How does a nanobody hold on to a surface where opposite charges sit beside nonpolar side chains? The site on 2-iminobutanoate/2-iminopropanoate deaminase poses this problem across its helices and loops, where lysine, arginine and acidic residues mix with leucine, phenylalanine and proline. Structures and outcomes here are all computed, so every verdict on binding is a prediction from a modelled interface.

Target: MHSKKIVSTEKAPKALGPYSVAIQAGCFIYTSGQLGLDPSTNTLAEGGVEAETRQALKNLQAVLEAGSSSLDLVVKTTVFLRDINDFAKMNAVYAEFFPTNCPARSAVQVAALPKNGAVEIEVVALINKD

Starting nanobody: QVQLQESGGGLVQAGGSLRLSCAASGSISSRADMTWYRQAPGKQREWVATMFHSGRTSYASSVEGRFTLSRDNAKNTVYLQMNSLKPEDTAVYYCNLFQGGSDYWGQGTQVTVSS

Modelled complex:
Amino acid sequence: MHSKKIVSTEKAPKALGPYSVAIQAGCFIYTSGQLGLDPSTNTLAEGGVEAETRQALKNLQAVLEAGSSSLDLVVKTTVFLRDINDFAKMNAVYAEFFPTNCPARSAVQVAALPKNGAVEIEVVALINKD
Amino acid sequence: QVQLQESGGGLVQAGGSLRLSCAASGSISSRADMTWYRQAPGKQREWVATMFHSGRTSYASSVEGRFTLSRDNAKNTVYLQMNSLKPEDTAVYYCNLFQGGSDYWGQGTQVTVSS
């Protein structure tokens, strides 16, 4: 009964493997994890975890907008950090994007991230039908 | 090749208002975000407010309700209207532009709020 729809946009990095950047299903859009890659160069943003967090969130914003959603409709974020000691730096940038009515969040350290990234973020958001 | 010029700082009495401007020139992306930060003597730089490329705005809790962002896209300029100023708002205010995975910074403008 439920269908799924692939979401794509040129305003965020293309998928680098066998996955979709985002999928719509039911009332929700589910994104892949986003690294802090600049979509025009496909390289990590300069400036460490802060710049990478900003770029990752900008990529997510572009993906959500292509999927009839927005940052204001995000219900859950998951933040993967290569180093948990970067939490405060990540969180400072994150707060600029989610200042109020914040989504639920998990933040965890991982052993490694693709492209030696400092941060990767994925989200689940509501779809704005109309 | 991006240049940022802040203006509008000065001395004002508590309760007063100022309007800061940040004009960007050079190769400005339609997806650039523009952010105000401030730094008081002896303190770390702190986030004030962000104008996202989409027109969405966000504010630090310390300034919400008192400071308002606006922009003029034709002039690549973001404005920060600062009302109900407090001595605690005294700082150098810096404009930042983020595009292409990089930050660009202005030289800053001094805001001094006297009691």

Numbering is sequential along each chain, without an antibody numbering scheme. Edited residues belong to the nanobody, and their contact partners to the target. Each step is compared with the reference, the best design so far.

What do D33F and F98Y do together? Asp33 in CDR1 forms a salt bridge with Lys58, while Phe98 in CDR3 packs against Ala51, Arg54, Gln55 and Lys58.

Result: The pair is predicted to be strongly deleterious and is dropped. No reliable pose emerges, and this step alone cannot divide the blame.

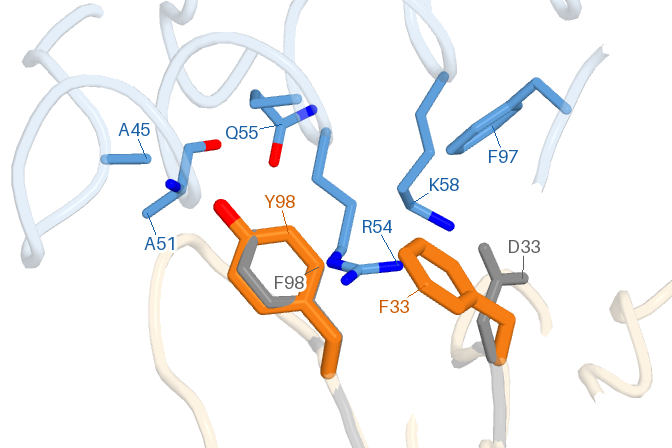
D33F and F98Y overlaid on the reference near target Arg54 and Lys58, with old side chains gray, new ones orange and target residues blue. In every panel, a dashed line is a polar contact in that particular model; the text follows the consensus of the predictions, so the two can differ.

How does T50Y fare? Thr50 in CDR2 hydrogen-bonds to Glu96.

Result: The modelled interaction gets much weaker, with no dependable placement of the nanobody. Tyrosine keeps a hydroxyl, but its long ring probably cannot fit where threonine sits.

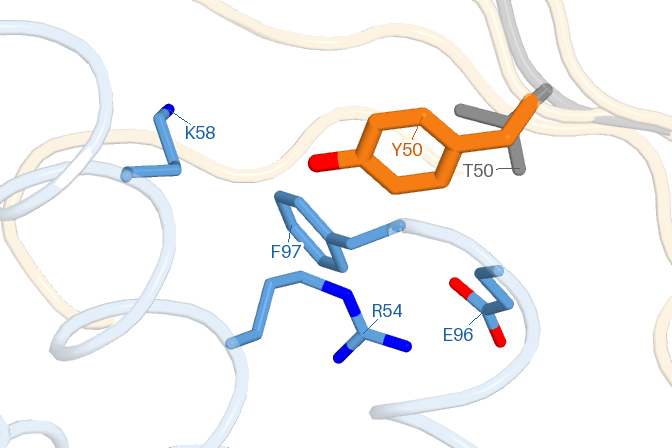
T50Y near target Glu96 and Phe97.

What about D33F alone? It replaces the aspartate that packs against Lys58 and pairs with its charge.

Result: This variant is predicted to bind far worse, again without a credible pose. The edit is damaging by itself, plausibly because a bulky, neutral ring cannot stand in for the salt bridge.

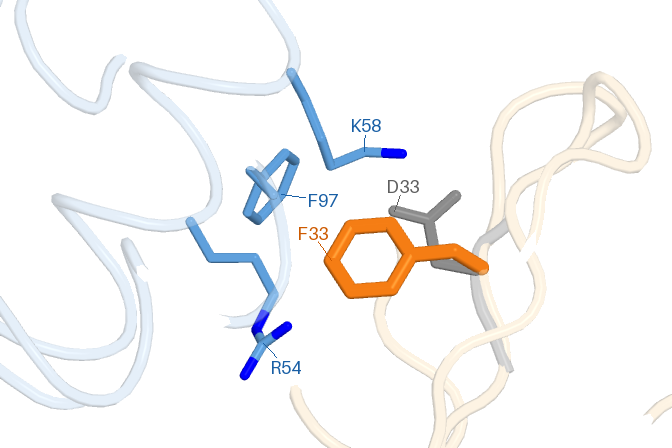
D33F overlaid on the reference near target Arg54 and Lys58.

What follows from S58D? Ser58 in CDR2 hydrogen-bonds to the backbone of Glu96 and rests against Pro99.

Result: A large loss of binding is predicted, and the pose becomes uncertain. Charged aspartate cannot donate a hydrogen bond as serine does, and nearby Glu96 may repel it.

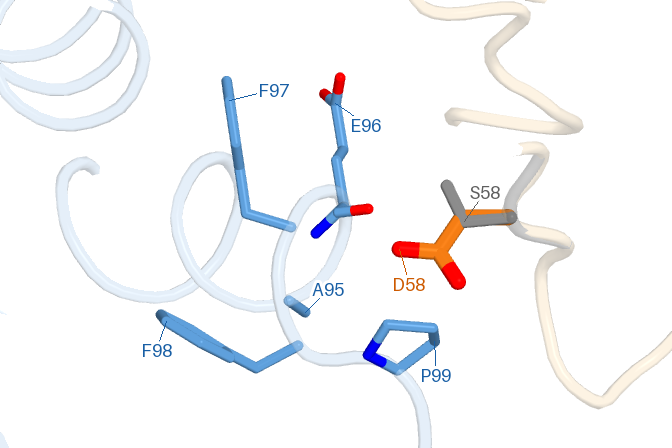
S58D overlaid on the reference near target Glu96 and Pro99.

And S58T? This adds a methyl group to the same serine beside Glu96 and Pro99.

Result: The edit is predicted to be beneficial and joins the reference. Thr58 keeps both contacts, and its methyl may fit the proline more snugly or steady the hydroxyl.

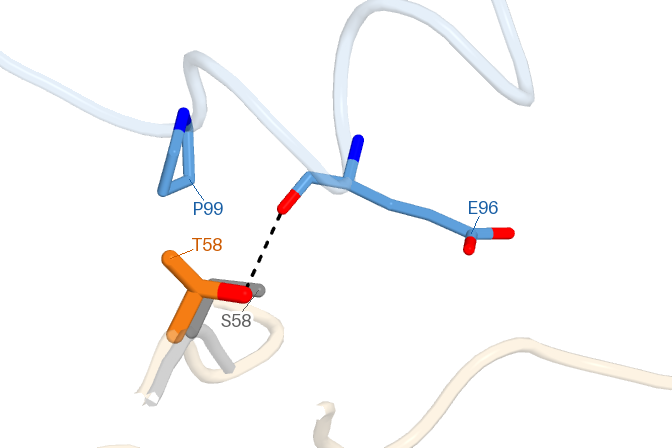
S58T with target Glu96 and Pro99.

What does G101M do? Gly101 in CDR3 makes a backbone-to-backbone hydrogen bond with Glu46.

Result: It is predicted to weaken binding greatly. Methionine packs against Asp38, Ala45 and Gln55, but the backbone bond disappears. Elsewhere, nanobody Tyr37 stops packing on Glu96 and Phe98 on Gln55, while nanobody His53 gains a hydrogen bond to Lys58 and Arg31 nears that like charge. Making room for a side chain seems to shift the whole interface.

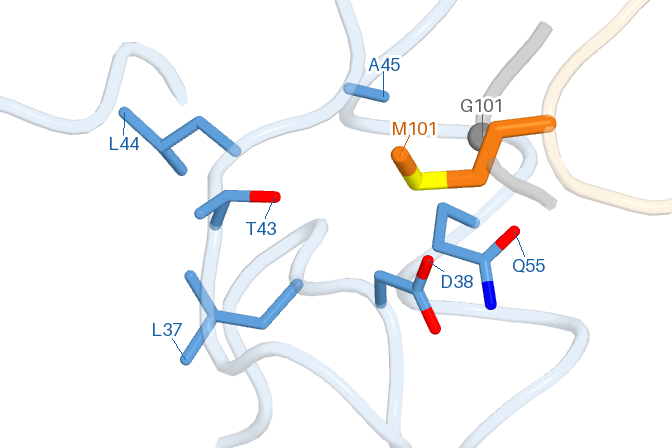
G101M with target Asp38, Ala45 and Gln55.

How does T58V compare? Thr58 bonds to the Glu96 backbone and packs on Pro99; valine has a similar shape, with a methyl in place of the hydroxyl.

Result: The modelled interaction gets far weaker, and no trustworthy pose remains. Taken with serine and aspartate, this suggests that the position needs a hydrogen-bond donor.

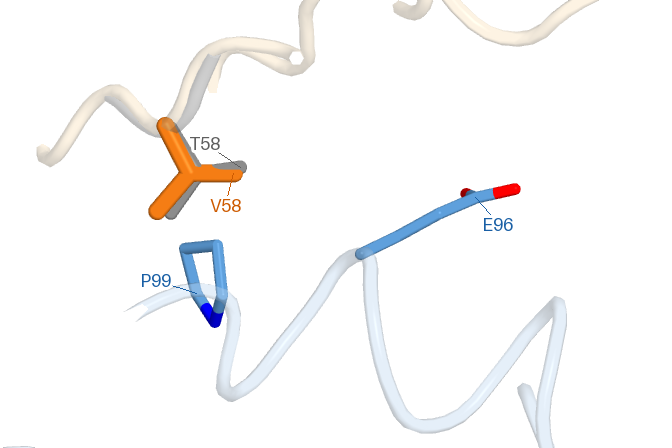
T58V overlaid on the reference near target Glu96 and Pro99.

What comes of G100R? Gly100 in CDR3 only grazes Asp38.

Result: The variant is predicted to bind better and becomes the reference. Arg100 merely brushes Asp38, Ser40 and Gln55, so direct contacts do not explain the gain. Longer-range attraction to the acidic loop is one possibility.

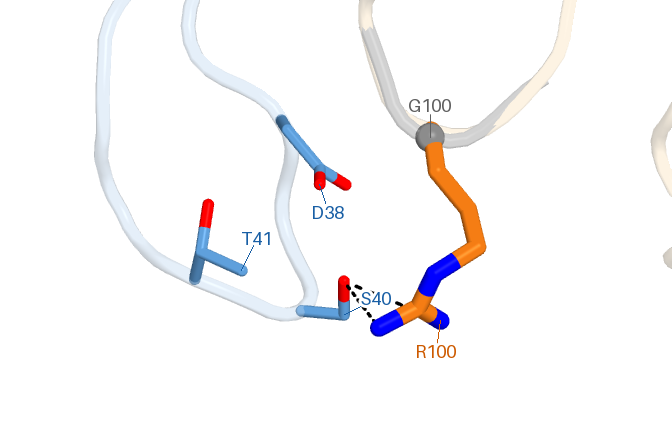
G100R near target Asp38 and Ser40.

What happens with R31D and S102R together? Arg31 in CDR1 packs against the similarly charged Lys11 and bonds to Lys58 through its backbone. Ser102 in CDR3 has little contact with Glu46.

Result: The pair is predicted to strengthen binding, and both edits are carried forward. Asp31 keeps the backbone bond and no longer touches Lys11, while Arg102 packs on Glu46 and forms a salt bridge with it. Relieved repulsion and a new charge pair could each help, but their shares cannot be separated.

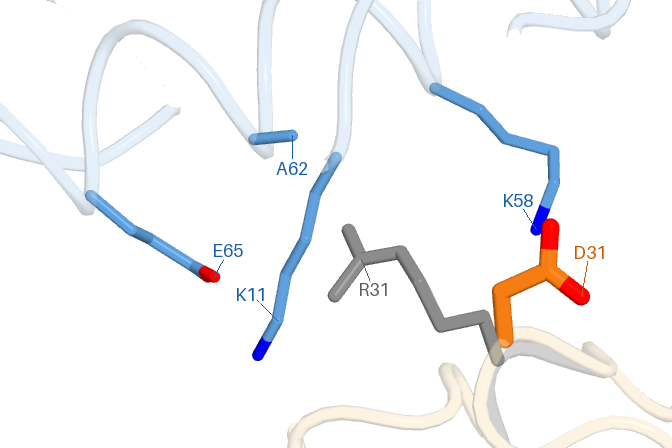
R31D near target Lys11 and Lys58.

What is the effect of F52L? Phe52 in CDR2 packs against Phe97.

Result: The edit is predicted to be deleterious. Leucine still touches Phe97, and nanobody Thr50 regains a hydrogen bond to Glu96, but the smaller side chain probably covers the target's ring less well.

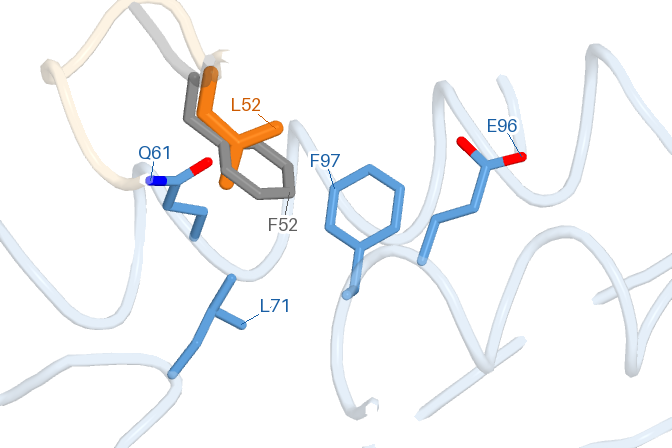
F52L near target Leu71 and Phe97.

Where does R56Y lead? Arg56 in CDR2 packs on Leu71 and Asp72, forms a salt bridge with Asp72 and hydrogen-bonds to the Phe97 backbone.

Result: Predicted binding is far worse. Tyrosine only skims Asp72, and nanobody Ser54 loses its hydrogen bond to Gln61. Arginine's reach, charge and donor groups appear to work together here.

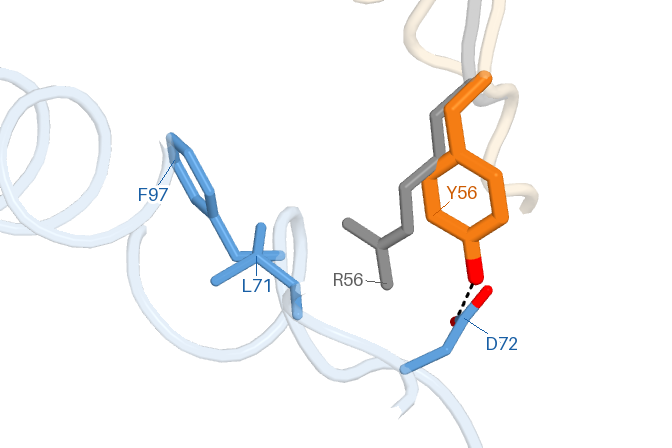
R56Y with target Leu71, Asp72 and Phe97.

What about F52V? A short, branched side chain replaces the ring that lies against Phe97.

Result: The modelled interaction gets much weaker. Valine misses Phe97 and just grazes Gln61. The decline from phenylalanine through leucine to valine suggests that this spot needs enough nonpolar bulk to reach the target.

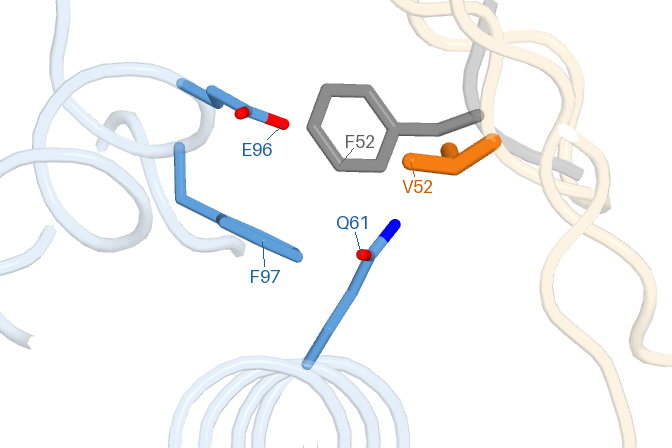
F52V near target Gln61 and Phe97.

How does S54T fare? Ser54 in CDR2 hydrogen-bonds to Gln61.

Result: The edit is predicted to be neutral, so the reference keeps serine. Threonine loses the bond and touches Gln61 and Glu65 only lightly, which suggests that this bond contributes little.

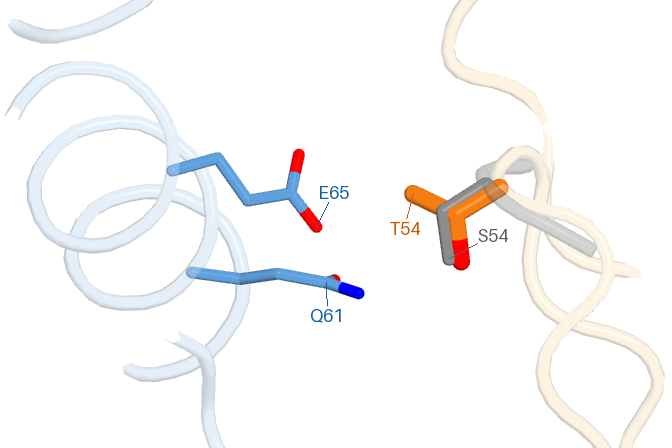
S54T with target Gln61 and Glu65.

What does F98Y do on its own? It adds a hydroxyl to the ring packed against Ala51, Arg54, Gln55 and Lys58.

Result: The variant is predicted to bind worse. Tyrosine stays against Arg54 and Lys58 and hydrogen-bonds to Gln55, but leaves Ala51. Nanobody Gly101 loses its backbone bond to Gln55, and Arg102 no longer packs on Glu46. Accommodating the hydroxyl may push CDR3 out of place.

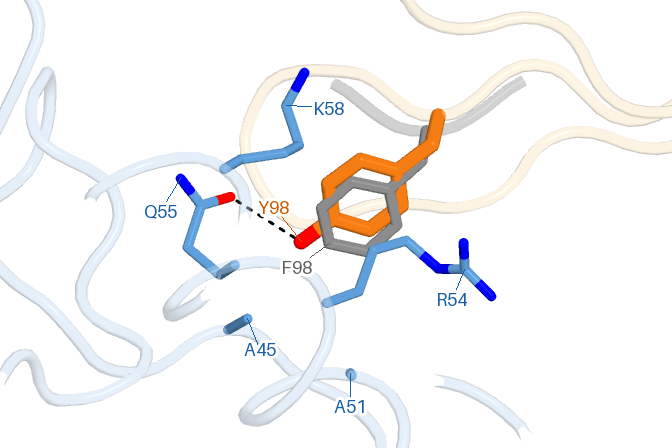
F98Y with target Ala51, Arg54, Gln55 and Lys58.

What follows from F98R with R102Q? Phe98 lies along the helix from Ala51 to Lys58, and Arg102 pairs with Glu46.

Result: Together they are predicted to weaken binding sharply. Arg98 packs on Ala51 and Arg54, bringing like charges together, and Gln102 finds no lasting partner. Nanobody Tyr37 stops packing on Glu96, and Gly101 loses its bond to Glu46. Repulsion and the missing salt bridge may both contribute.

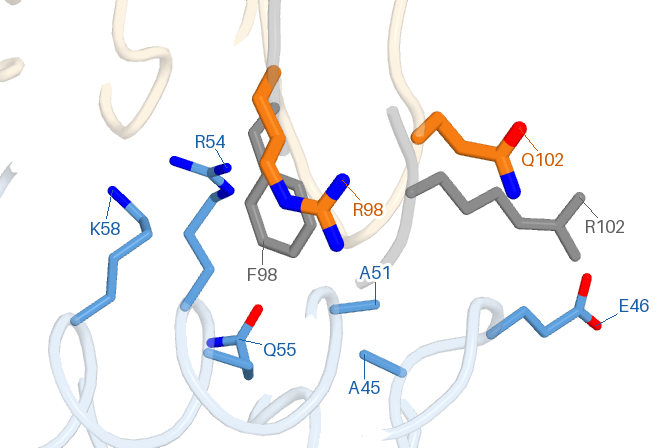
F98R and R102Q with target Glu46, Ala51 and Arg54.

And F52S with F98N? Small polar groups replace the ring on Phe97 and the ring against Ala51, Arg54, Gln55 and Lys58.

Result: The pair is predicted to be highly deleterious and yields no reliable pose. Losing both packing surfaces is a likely cause, though neither edit is isolated.

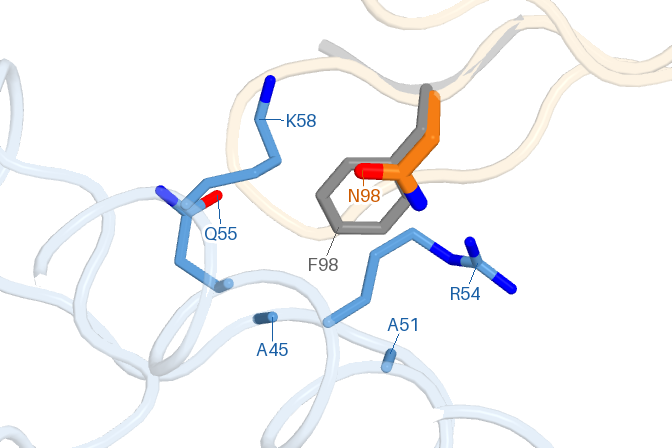
F98N overlaid on the reference near target Ala51, Arg54, Gln55 and Lys58.

The best design overall carries R31D, S58T, G100R and S102R. Its interface is modelled with confidence, and it is predicted to bind far better than the starting nanobody.

Final nanobody: QVQLQESGGGLVQAGGSLRLSCAASGSISSDADMTWYRQAPGKQREWVATMFHSGRTTYASSVEGRFTLSRDNAKNTVYLQMNSLKPEDTAVYYCNLFQRGRDYWGQGTQVTVSS

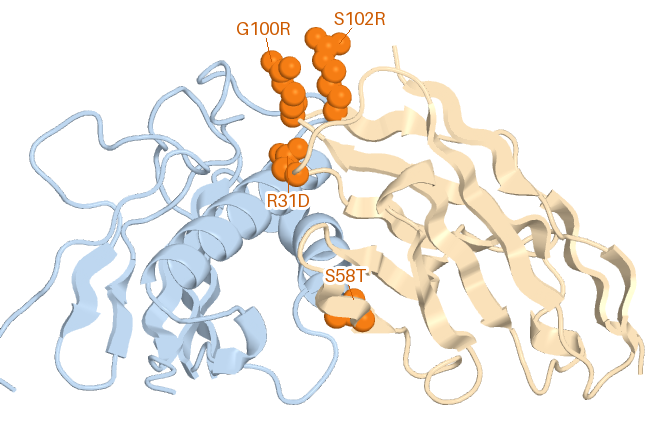
The final complex, with the target pale blue, the nanobody pale orange and the side chains changed from the start as orange spheres.

So what does this target want? The predictions favor phenylalanine at nanobody position 52, against target Phe97, and at position 98, against Ala51 and the side chains of Arg54, Gln55 and Lys58. Around these rings they favor matched charges: Asp33 for Lys58 and Arg56 for Asp72. Arg102 opposite Glu46 and Asp31 in place of an arginine beside Lys11 are favored as a pair, and Arg100 helps for less clear reasons.

Near target Glu96, the models prefer small hydroxyl-bearing residues at nanobody positions 50 and 58, with threonine best among those tried. Framework Tyr37 and Trp47 also contact this patch but are untested. Position 54 accepts serine or threonine. The predictions argue against bulk at 50 or in place of Gly101, a smaller side chain at 52, added polarity at 98, loss of the hydroxyl at 58, and trading the salt bridges at 33 or 56 for aromatic rings.